Substitutions in a minibinder against a Stenotrophomonas HEAT repeat domain-containing protein

Target sequence: MLDVPAHLRDIATDLQHRLRRIEATPHPNLAQHQIQLDGEALRFPCRLYADGTRLMRLASSLQGDARLLCLCVATRHPDGHLRQHALETLGAASAPWVLAFHLALLGEYVEEIAVAVEQQAQQIGPAAYLPLVRANPAFVDRCIQRAASYWDAYYRSRHPTLRTFPAHRLLLQLRSASRGP

Starting minibinder: SYERELETIYLAALDTLDERNLQRAPRATFPVGPFTVRVRGRRIELEDPSGRVTVYPRPRKRPWR

Predicted complex (target, then binder):
């Protein structure tokens, strides 16, 4: 389910045991994101199918990196309101493995979540994302294509041009900055 | 409960359509957990291992969930 940097391994093992008690069994969808973090892989599900109330209760019972990881995993929940709340609860946490979940959210169809990512990126500073973007050009390009597709399908009336669509705007800003010296 | 399982399978089916870029496909068939999901125009059919079929509407607008 989770493949994390070495310093998070024990935390992730314990969290996975706790999550199995509240998630759908068998897991209905095994699709995963894979993100490169400075020579280590981060792997996590595209969606986590768990009881939302129990998931957020678990997150609030944890502290430190365990809480942050649980909130990151909660951004994989199928309920978009829960995903947004988990992202907002992460606050300005800026470890690269947290920012990987921010990037995954920019490839999704809910504009309100992308706006929340933009707000967090302003607080953290966009420079914090650049090593992650440089290490994952194909993932970022896929997110850009998905954002453009969702803009075309759902958001033309709210955003007459693609330039103002939050997910696309932020992803292009980050990609452009990553290509500089 | 069975109703809660169905909701989970339905949400996973919508996610699968999105992941495979099948949002507009008029017909599709794919597994989701123990269910066989069939998309038939504006309907999504969830068939469990016993052959029991439950039908949901296909969303017309972006899903929040």
């Amino acid at each position: 389910m989770l493949d994390v940097p070495a310093h998070l391994r024990d935390i992730a093992t314990d969290l996975q045991h706790r999550l199995r008690r509240i998630e759908a069994t068998p897991h209905p969808n095994l699709a995963q994101h894979q993100i490169q973090l400075d020579g280590e892989a981060l792997r996590f599900p595209c969606r986590l199918y768990a009881d939302g109330t129990r998931l957020m209760r678990l997150a609030s019972s944890l502290q430190g990196d365990a809480r942050l990881l649980c909130l990151c995993v909660a951004t994989r929940h199928p309920d978009g309101h829960l995903r947004q709340h988990a992202l907002e609860t992460l606050g300005a946490a800026s470890a690269p493995w947290v920012l990987a979940f921010h990037l995954a959210l920019l490839g999704e169809y809910v504009e309100e979540i992308a706006v929340a990512v933009e707000q967090q990126a302003q607080q953290i500073g966009p420079a914090a994302y650049l090593p992650l973007v440089r290490a994952n050009p194909a993932f970022v390009d896929r997110c850009i294509q998905r954002a453009a597709s969702y803009w075309d399908a759902y958001y033309r009336s709210r955003h007459p041009t693609l330039r103002t669509f939050p997910a696309h705007r932020l992803l292009l800003q980050l990609r452009s900055a990553s290509r500089g010296p | 409960s069975y109703e809660r399982e169905l909701e989970t399978i339905y949400l996973a089916a919508l996610d699968t359509l999105d992941e495979r870029n099948l949002q507009r496909a008029p017909r599709a068939t794919f597994p989701v957990g123990p269910f066989t999901v069939r998309v038939r125009g504006r309907r999504i059919e969830l068939e469990d291992p016993s052959g029991r079929v439950t039908v949901y509407p296909r969303p017309r607008k972006r899903p929040w969930r």

All structures and outcomes here are computed predictions, and none has been tested by experiment.

1. With D15S, in the first helix of the starting design, predicted affinity falls sharply. The aspartate packs against target R47, forms a salt bridge with it and hydrogen-bonds to target Y49, whereas the serine variant cannot be placed reliably on the target. A shorter, neutral side chain probably cannot replace this charged anchor. The starting design remains the template, the best design so far.

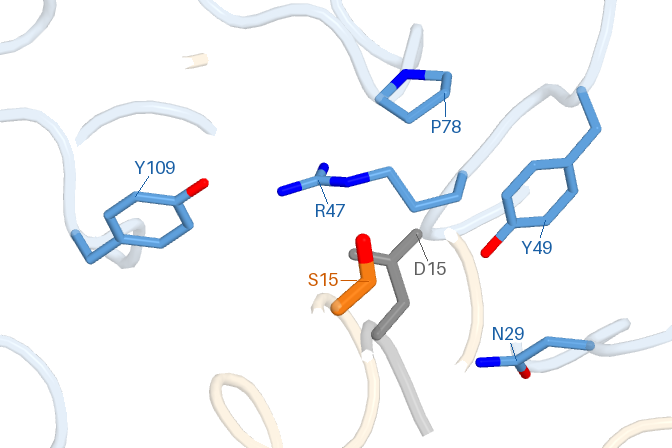
D15S near target R47 and Y49, with the old side chain gray, the new one orange and target residues blue. Each close-up shows one of several predicted models, with close polar atoms joined by dashes; a bond that most other predictions lack is treated as absent in the text.

2. S1D, at the binder's N-terminus, is predicted to stabilize the complex. Neither serine nor aspartate makes a lasting contact with the target. The backbone of binder E19 gains a hydrogen bond to target R142, but the contacts do not show how the substitution helps. This variant becomes the template.

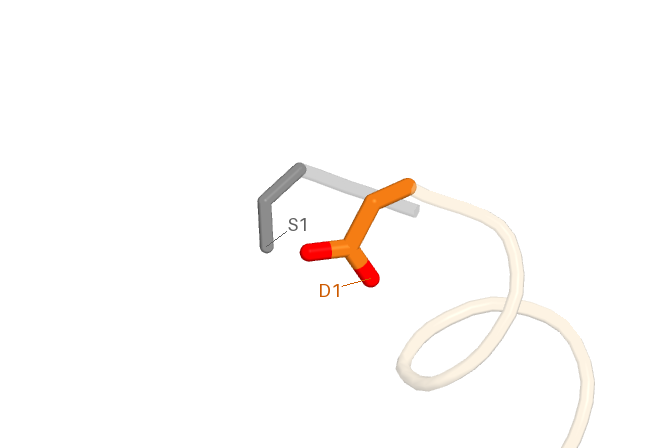
S1D, with no target residue close enough to be drawn.

3. A12L, in the first helix, is expected to give a much weaker binder. Alanine rests against target Y49, and with leucine no dependable binding arrangement emerges. Although leucine is also nonpolar, it may be too large for the space beside the ring. The template keeps alanine.

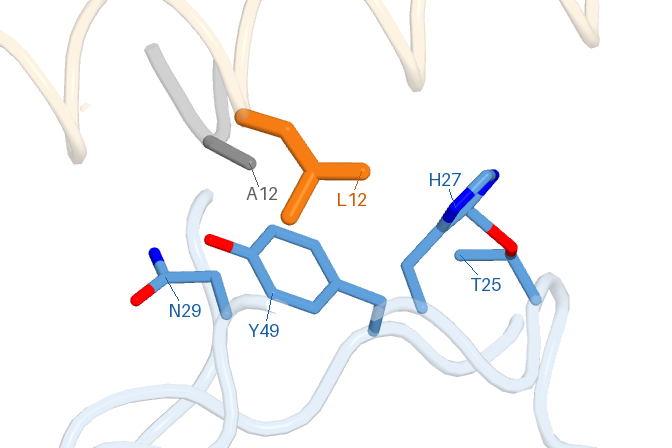
A12L beside target T25, H27, N29 and Y49.

4. The double substitution A12K/P63N is predicted to destabilize the complex greatly and is dropped. In the template, A12 lies against target Y49 and P63, in the C-terminal loop, only grazes target Y109 and V110; the variant's placement is uncertain altogether. A long, charged lysine could crowd the helix contact and losing proline could loosen the loop, but their effects cannot be separated.

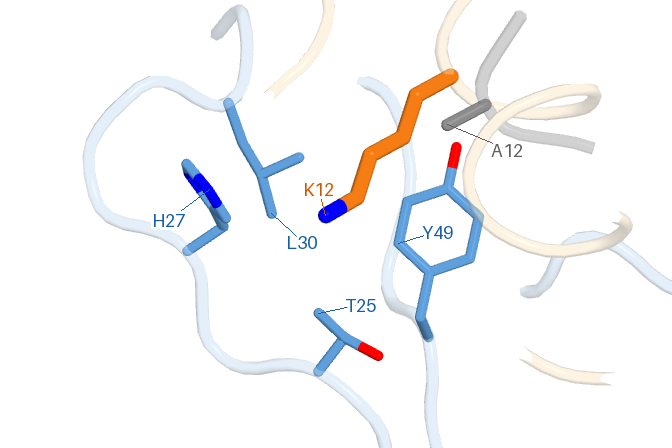
A12K beside target T25, H27, L30 and Y49.

5. L11F/A12V, at adjacent helix positions, leaves predicted affinity about level. Phenylalanine loses the leucine's contact with target P78, while valine keeps target Y49 and adds N29. Binder T8 leaves Y49, but binder I9, T16 and D18 gain contacts with target H27, N29 and R146, respectively. Gains and losses may cancel, and the template stays as it is.

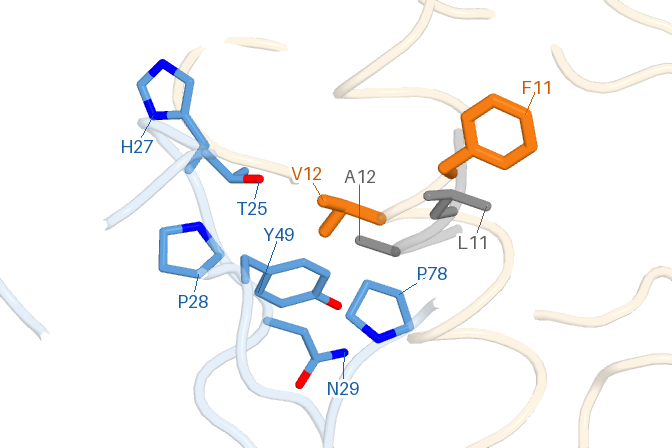
L11F/A12V with target H27, P28, N29, Y49 and P78.

6. Predicted affinity rises with N21Q, in the loop after the first helix. Asparagine only brushes target S149, while glutamine hydrogen-bonds to it, and the backbone of binder D18 gains a hydrogen bond to target R146. The extra methylene plausibly brings the amide within reach of the serine hydroxyl. Q21 joins D1 in the template.

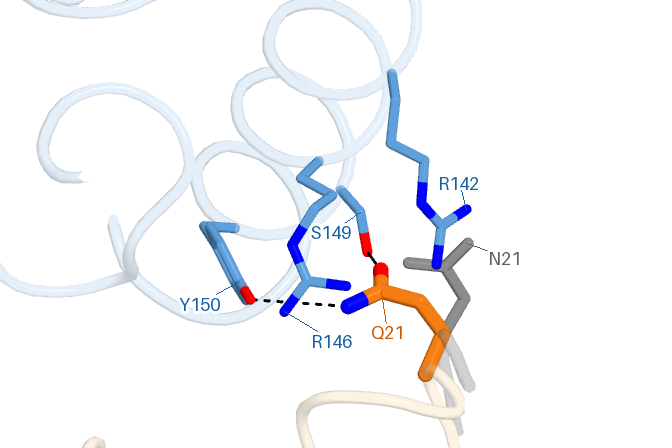
N21Q near target R142, R146, S149 and Y150.

7. T16E, in the first helix, is expected to hurt considerably. Threonine makes slight contact with target N29, and glutamate finds no stable partner. Binder E19 even gains a salt bridge to target R146, so the contacts offer little explanation. Another negative charge near binder D15 and E19 may be unfavorable, and T16 is retained.

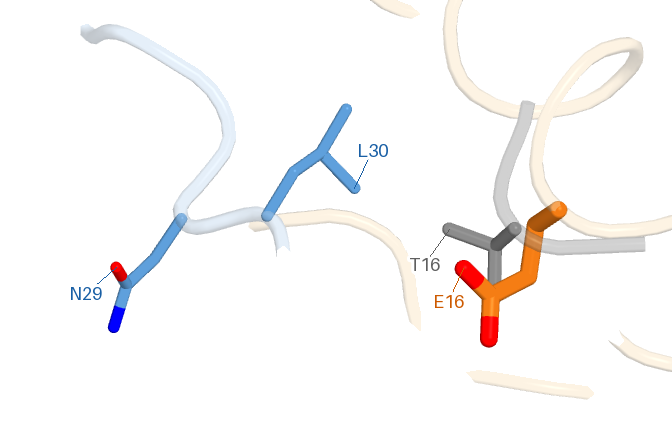
T16E near target N29 and L30.

8. The loop variant Q21W is expected to be a weaker binder than the template. Tryptophan lies against target Q145, R146 and S149 but gives up the hydrogen bond to S149, and binder D18 loses its packing on target Y109. The broader contact apparently does not repay these losses, so glutamine stays.

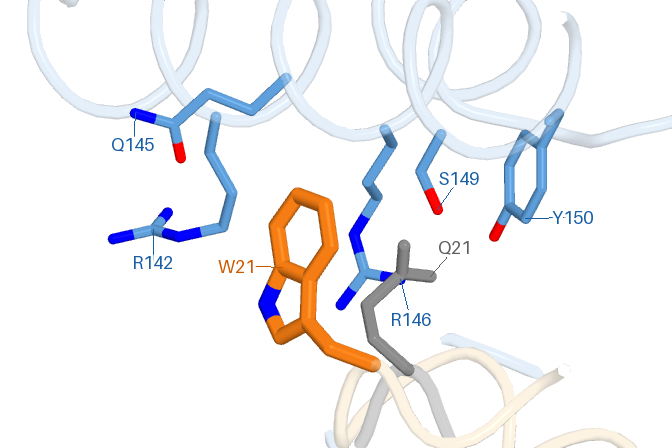
Q21W against target Q145, R146 and S149.

9. Q21D, at the same loop position, lowers predicted affinity steeply. Aspartate exchanges the hydrogen bond with target S149 for a salt bridge with target R142. Pairing opposite charges need not pay, since both must shed water, and here the new pairing may also hold the loop less favorably. The template is unchanged.

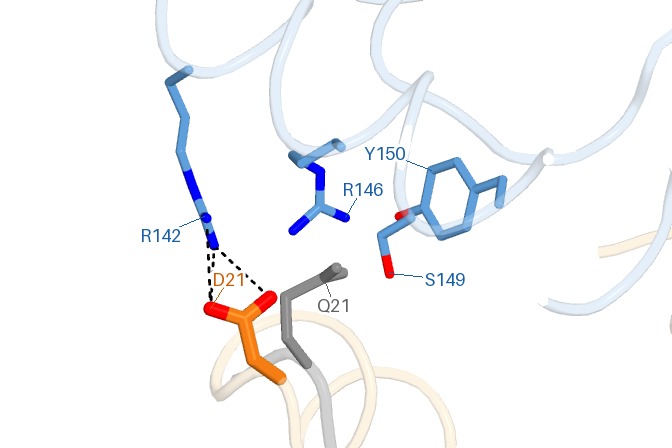
Q21D near target R142, R146 and S149.

10. A12N is predicted to destabilize the complex markedly. This helix position keeps its contact with target Y49 but loses P28, as does binder T8. In the following loop, binder Q21 trades its hydrogen bond to target S149 for packing, and binder R24 trades a salt bridge with target D152 for a hydrogen bond to the A153 backbone. The larger, polar side chain seems to unsettle the helix, and alanine is kept.

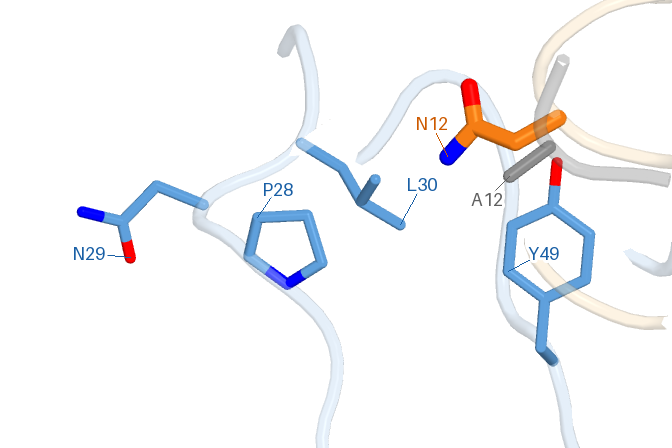
A12N among target P28, N29, L30 and Y49.

11. For A13V/Q23P, predicted affinity falls a long way. Helix position 13 has no persistent target contact before or after, and loop position 23 moves from skimming target Y150 and Y154 to skimming A153 and Y154. Binder Q21, R24 and R65 lose polar links to target S149, D152 and Y109, respectively. Proline may distort the loop, or valine may weaken the helix; neither is isolated, and neither is carried forward.

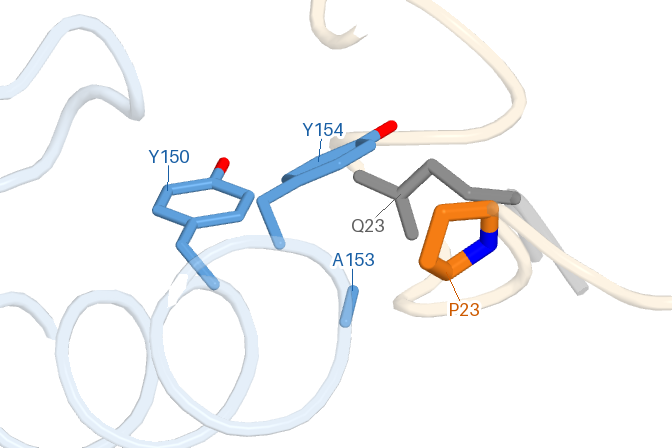
Q23P near target Y150, A153 and Y154.

12. V32L, in the binder's first strand, is expected to make little difference. Both side chains pack against target P28, suggesting that this nonpolar contact accepts an extra carbon without profiting from it. The template retains valine.

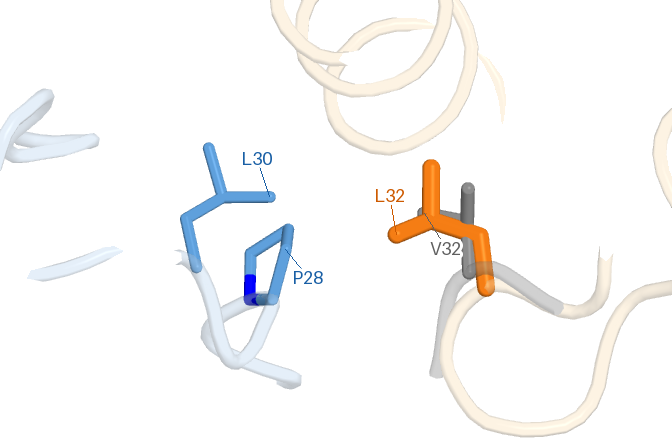
V32L beside target P28 and L30.

13. I9T/D18E, both in the first helix, is expected to bind more weakly and is set aside. Threonine loses a marginal contact with target P28. Glutamate still packs on target Y109 and Y150 and now packs on and hydrogen-bonds to Y154, but the aspartate's salt bridge and backbone hydrogen bond to target R146 disappear. The longer acid may fit less well, although I9T could also be responsible.

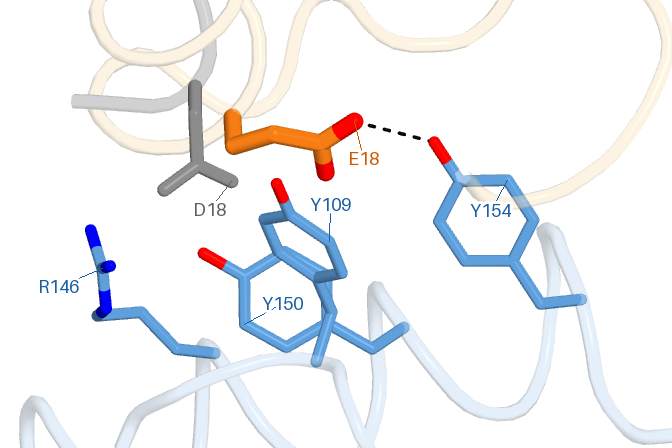
D18E among target Y109, R146, Y150 and Y154.

14. E19Y/Q21G, at the end of the first helix and in the loop beyond, raises predicted affinity substantially. E19 hydrogen-bonds to target N29 and, through its backbone, to R146. Tyrosine instead packs against target L30, C46 and R146 and hydrogen-bonds to E108 and the C46 backbone, suiting a site that is partly nonpolar and partly polar. Glycine gives up the hydrogen bond to target S149 but may let the loop adapt.

The binder also shifts: its T8 and A12 leave target P28, L11 reaches target Y49, and T16 and the A12 backbone hydrogen-bond to target H27. The pair shares the credit and enters the template.

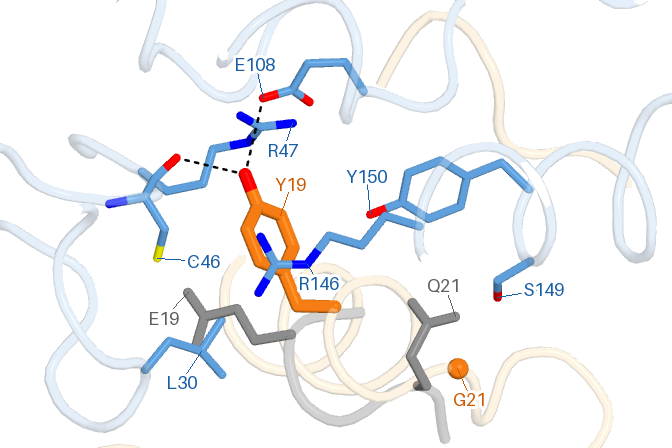
E19Y/Q21G with target L30, C46, E108, R146 and S149.

15. Q23L, in the loop, is expected to hurt badly. In this template, glutamine hydrogen-bonds to target S149 and packs on A153 and Y154; leucine, lacking a polar tip, keeps only Y154. The binder moves and loses its hydrogen bonds to target H27, despite new salt bridges from its D18 and R62 to target R146 and E112. Q23 probably helps hold the binder in position, and it stays.

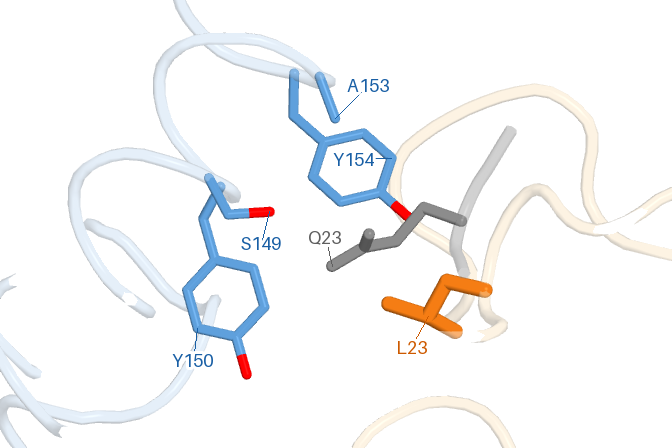
Q23L near target S149, Y150, A153 and Y154.

16. The helix variant L11H is expected to be a far weaker binder. Leucine packs against target Y49 and P78, whereas histidine hardly reaches Y49 and loses P78. The binder's hydrogen bonds to target H27, and that from binder D18 to target Y154, also vanish. A flat, polar ring seems a poor match for this nonpolar patch, so L11 is retained.

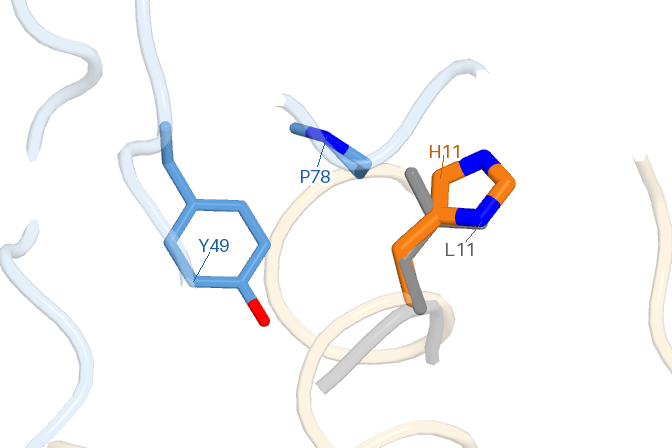
L11H beside target Y49 and P78.

17. Predicted affinity drops heavily with Y19A. Removing the ring at the end of the helix forfeits the packing on target L30 and C46 and the hydrogen bonds to C46 and E108, leaving only faint contact with target R146 and Y150. The hydrogen bonds to target H27 go too. Because binder G21 is still present, this shows that the template depends on its tyrosine, though the glycine's share remains unknown. Y19 is kept.

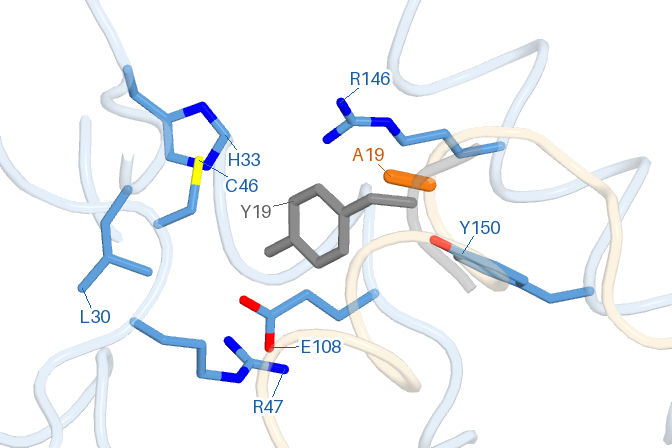
Y19A near target L30, C46, E108, R146 and Y150.

18. A12V, now on its own, is predicted to destabilize the complex severely and is not adopted. Alanine packs on target H27 and Y49, with its backbone hydrogen-bonded to H27; valine keeps only Y49. Binder T8 and L11 lose Y49, and L11 also loses target P78. Valine was tolerated alongside F11 in an earlier template, so the room here probably depends on the neighboring residue and on how the helix sits.

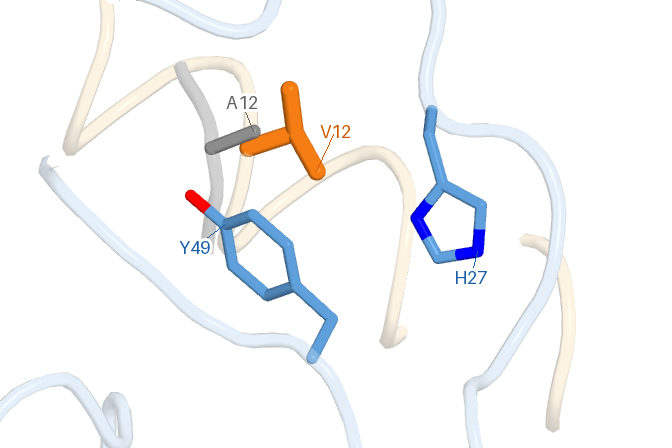
A12V beside target H27 and Y49.

The best design overall is variant 14, which differs from the start by S1D/E19Y/N21G. It is expected to be a much stronger binder, and its interface is modelled with confidence.

Final sequence: DYERELETIYLAALDTLDYRGLQRAPRATFPVGPFTVRVRGRRIELEDPSGRVTVYPRPRKRPWR

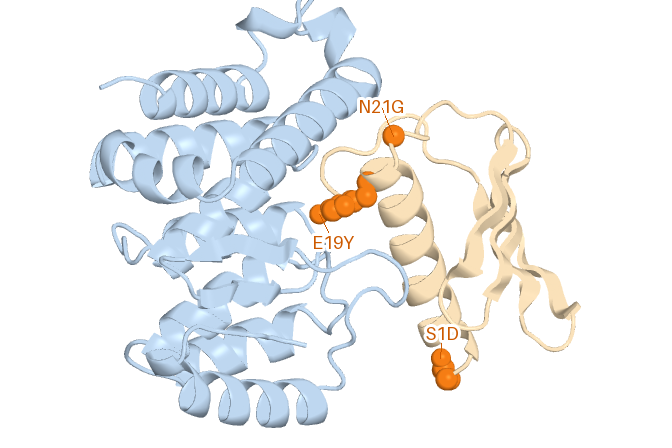
The final complex, with the target pale blue, the binder pale orange and the side chains that differ from the start as orange spheres.

Against this target, the predictions favor a closely seated first helix. They call for leucine at binder position 11 against target Y49 and P78, a small alanine at 12 against target H27 and Y49, and aspartate at 15 for target R47 and Y49. Threonine at 16 supplies a hydrogen bond to target H27, and aspartate at 18 lies among target Y109, Y150 and Y154. At 19 they favor tyrosine, whose ring meets target L30, C46 and R146 and whose hydroxyl can serve the nearby polar groups.

In the following loop, the favored residues are glycine at 21, tested only in designs descended from the E19Y pairing, and glutamine at 23 to reach target S149. Aspartate at position 1 is favored without an evident contact, and either valine or leucine serves at 32 against target P28. Binder R24 pairs with target D152, R62 lies on target Y109 and Y154, and W64 packs on target G80, H81, Q84, V110 and E112, but these three were never varied.

The predictions argue against enlarging position 12, placing histidine at 11, removing the charge at 15 or the ring at 19, adding an acid at 16 or 21, and putting tryptophan at 21 or leucine at 23. Several variants gain a salt bridge yet fall in predicted affinity, so such a gain is best weighed against the packing and hydrogen bonds it displaces.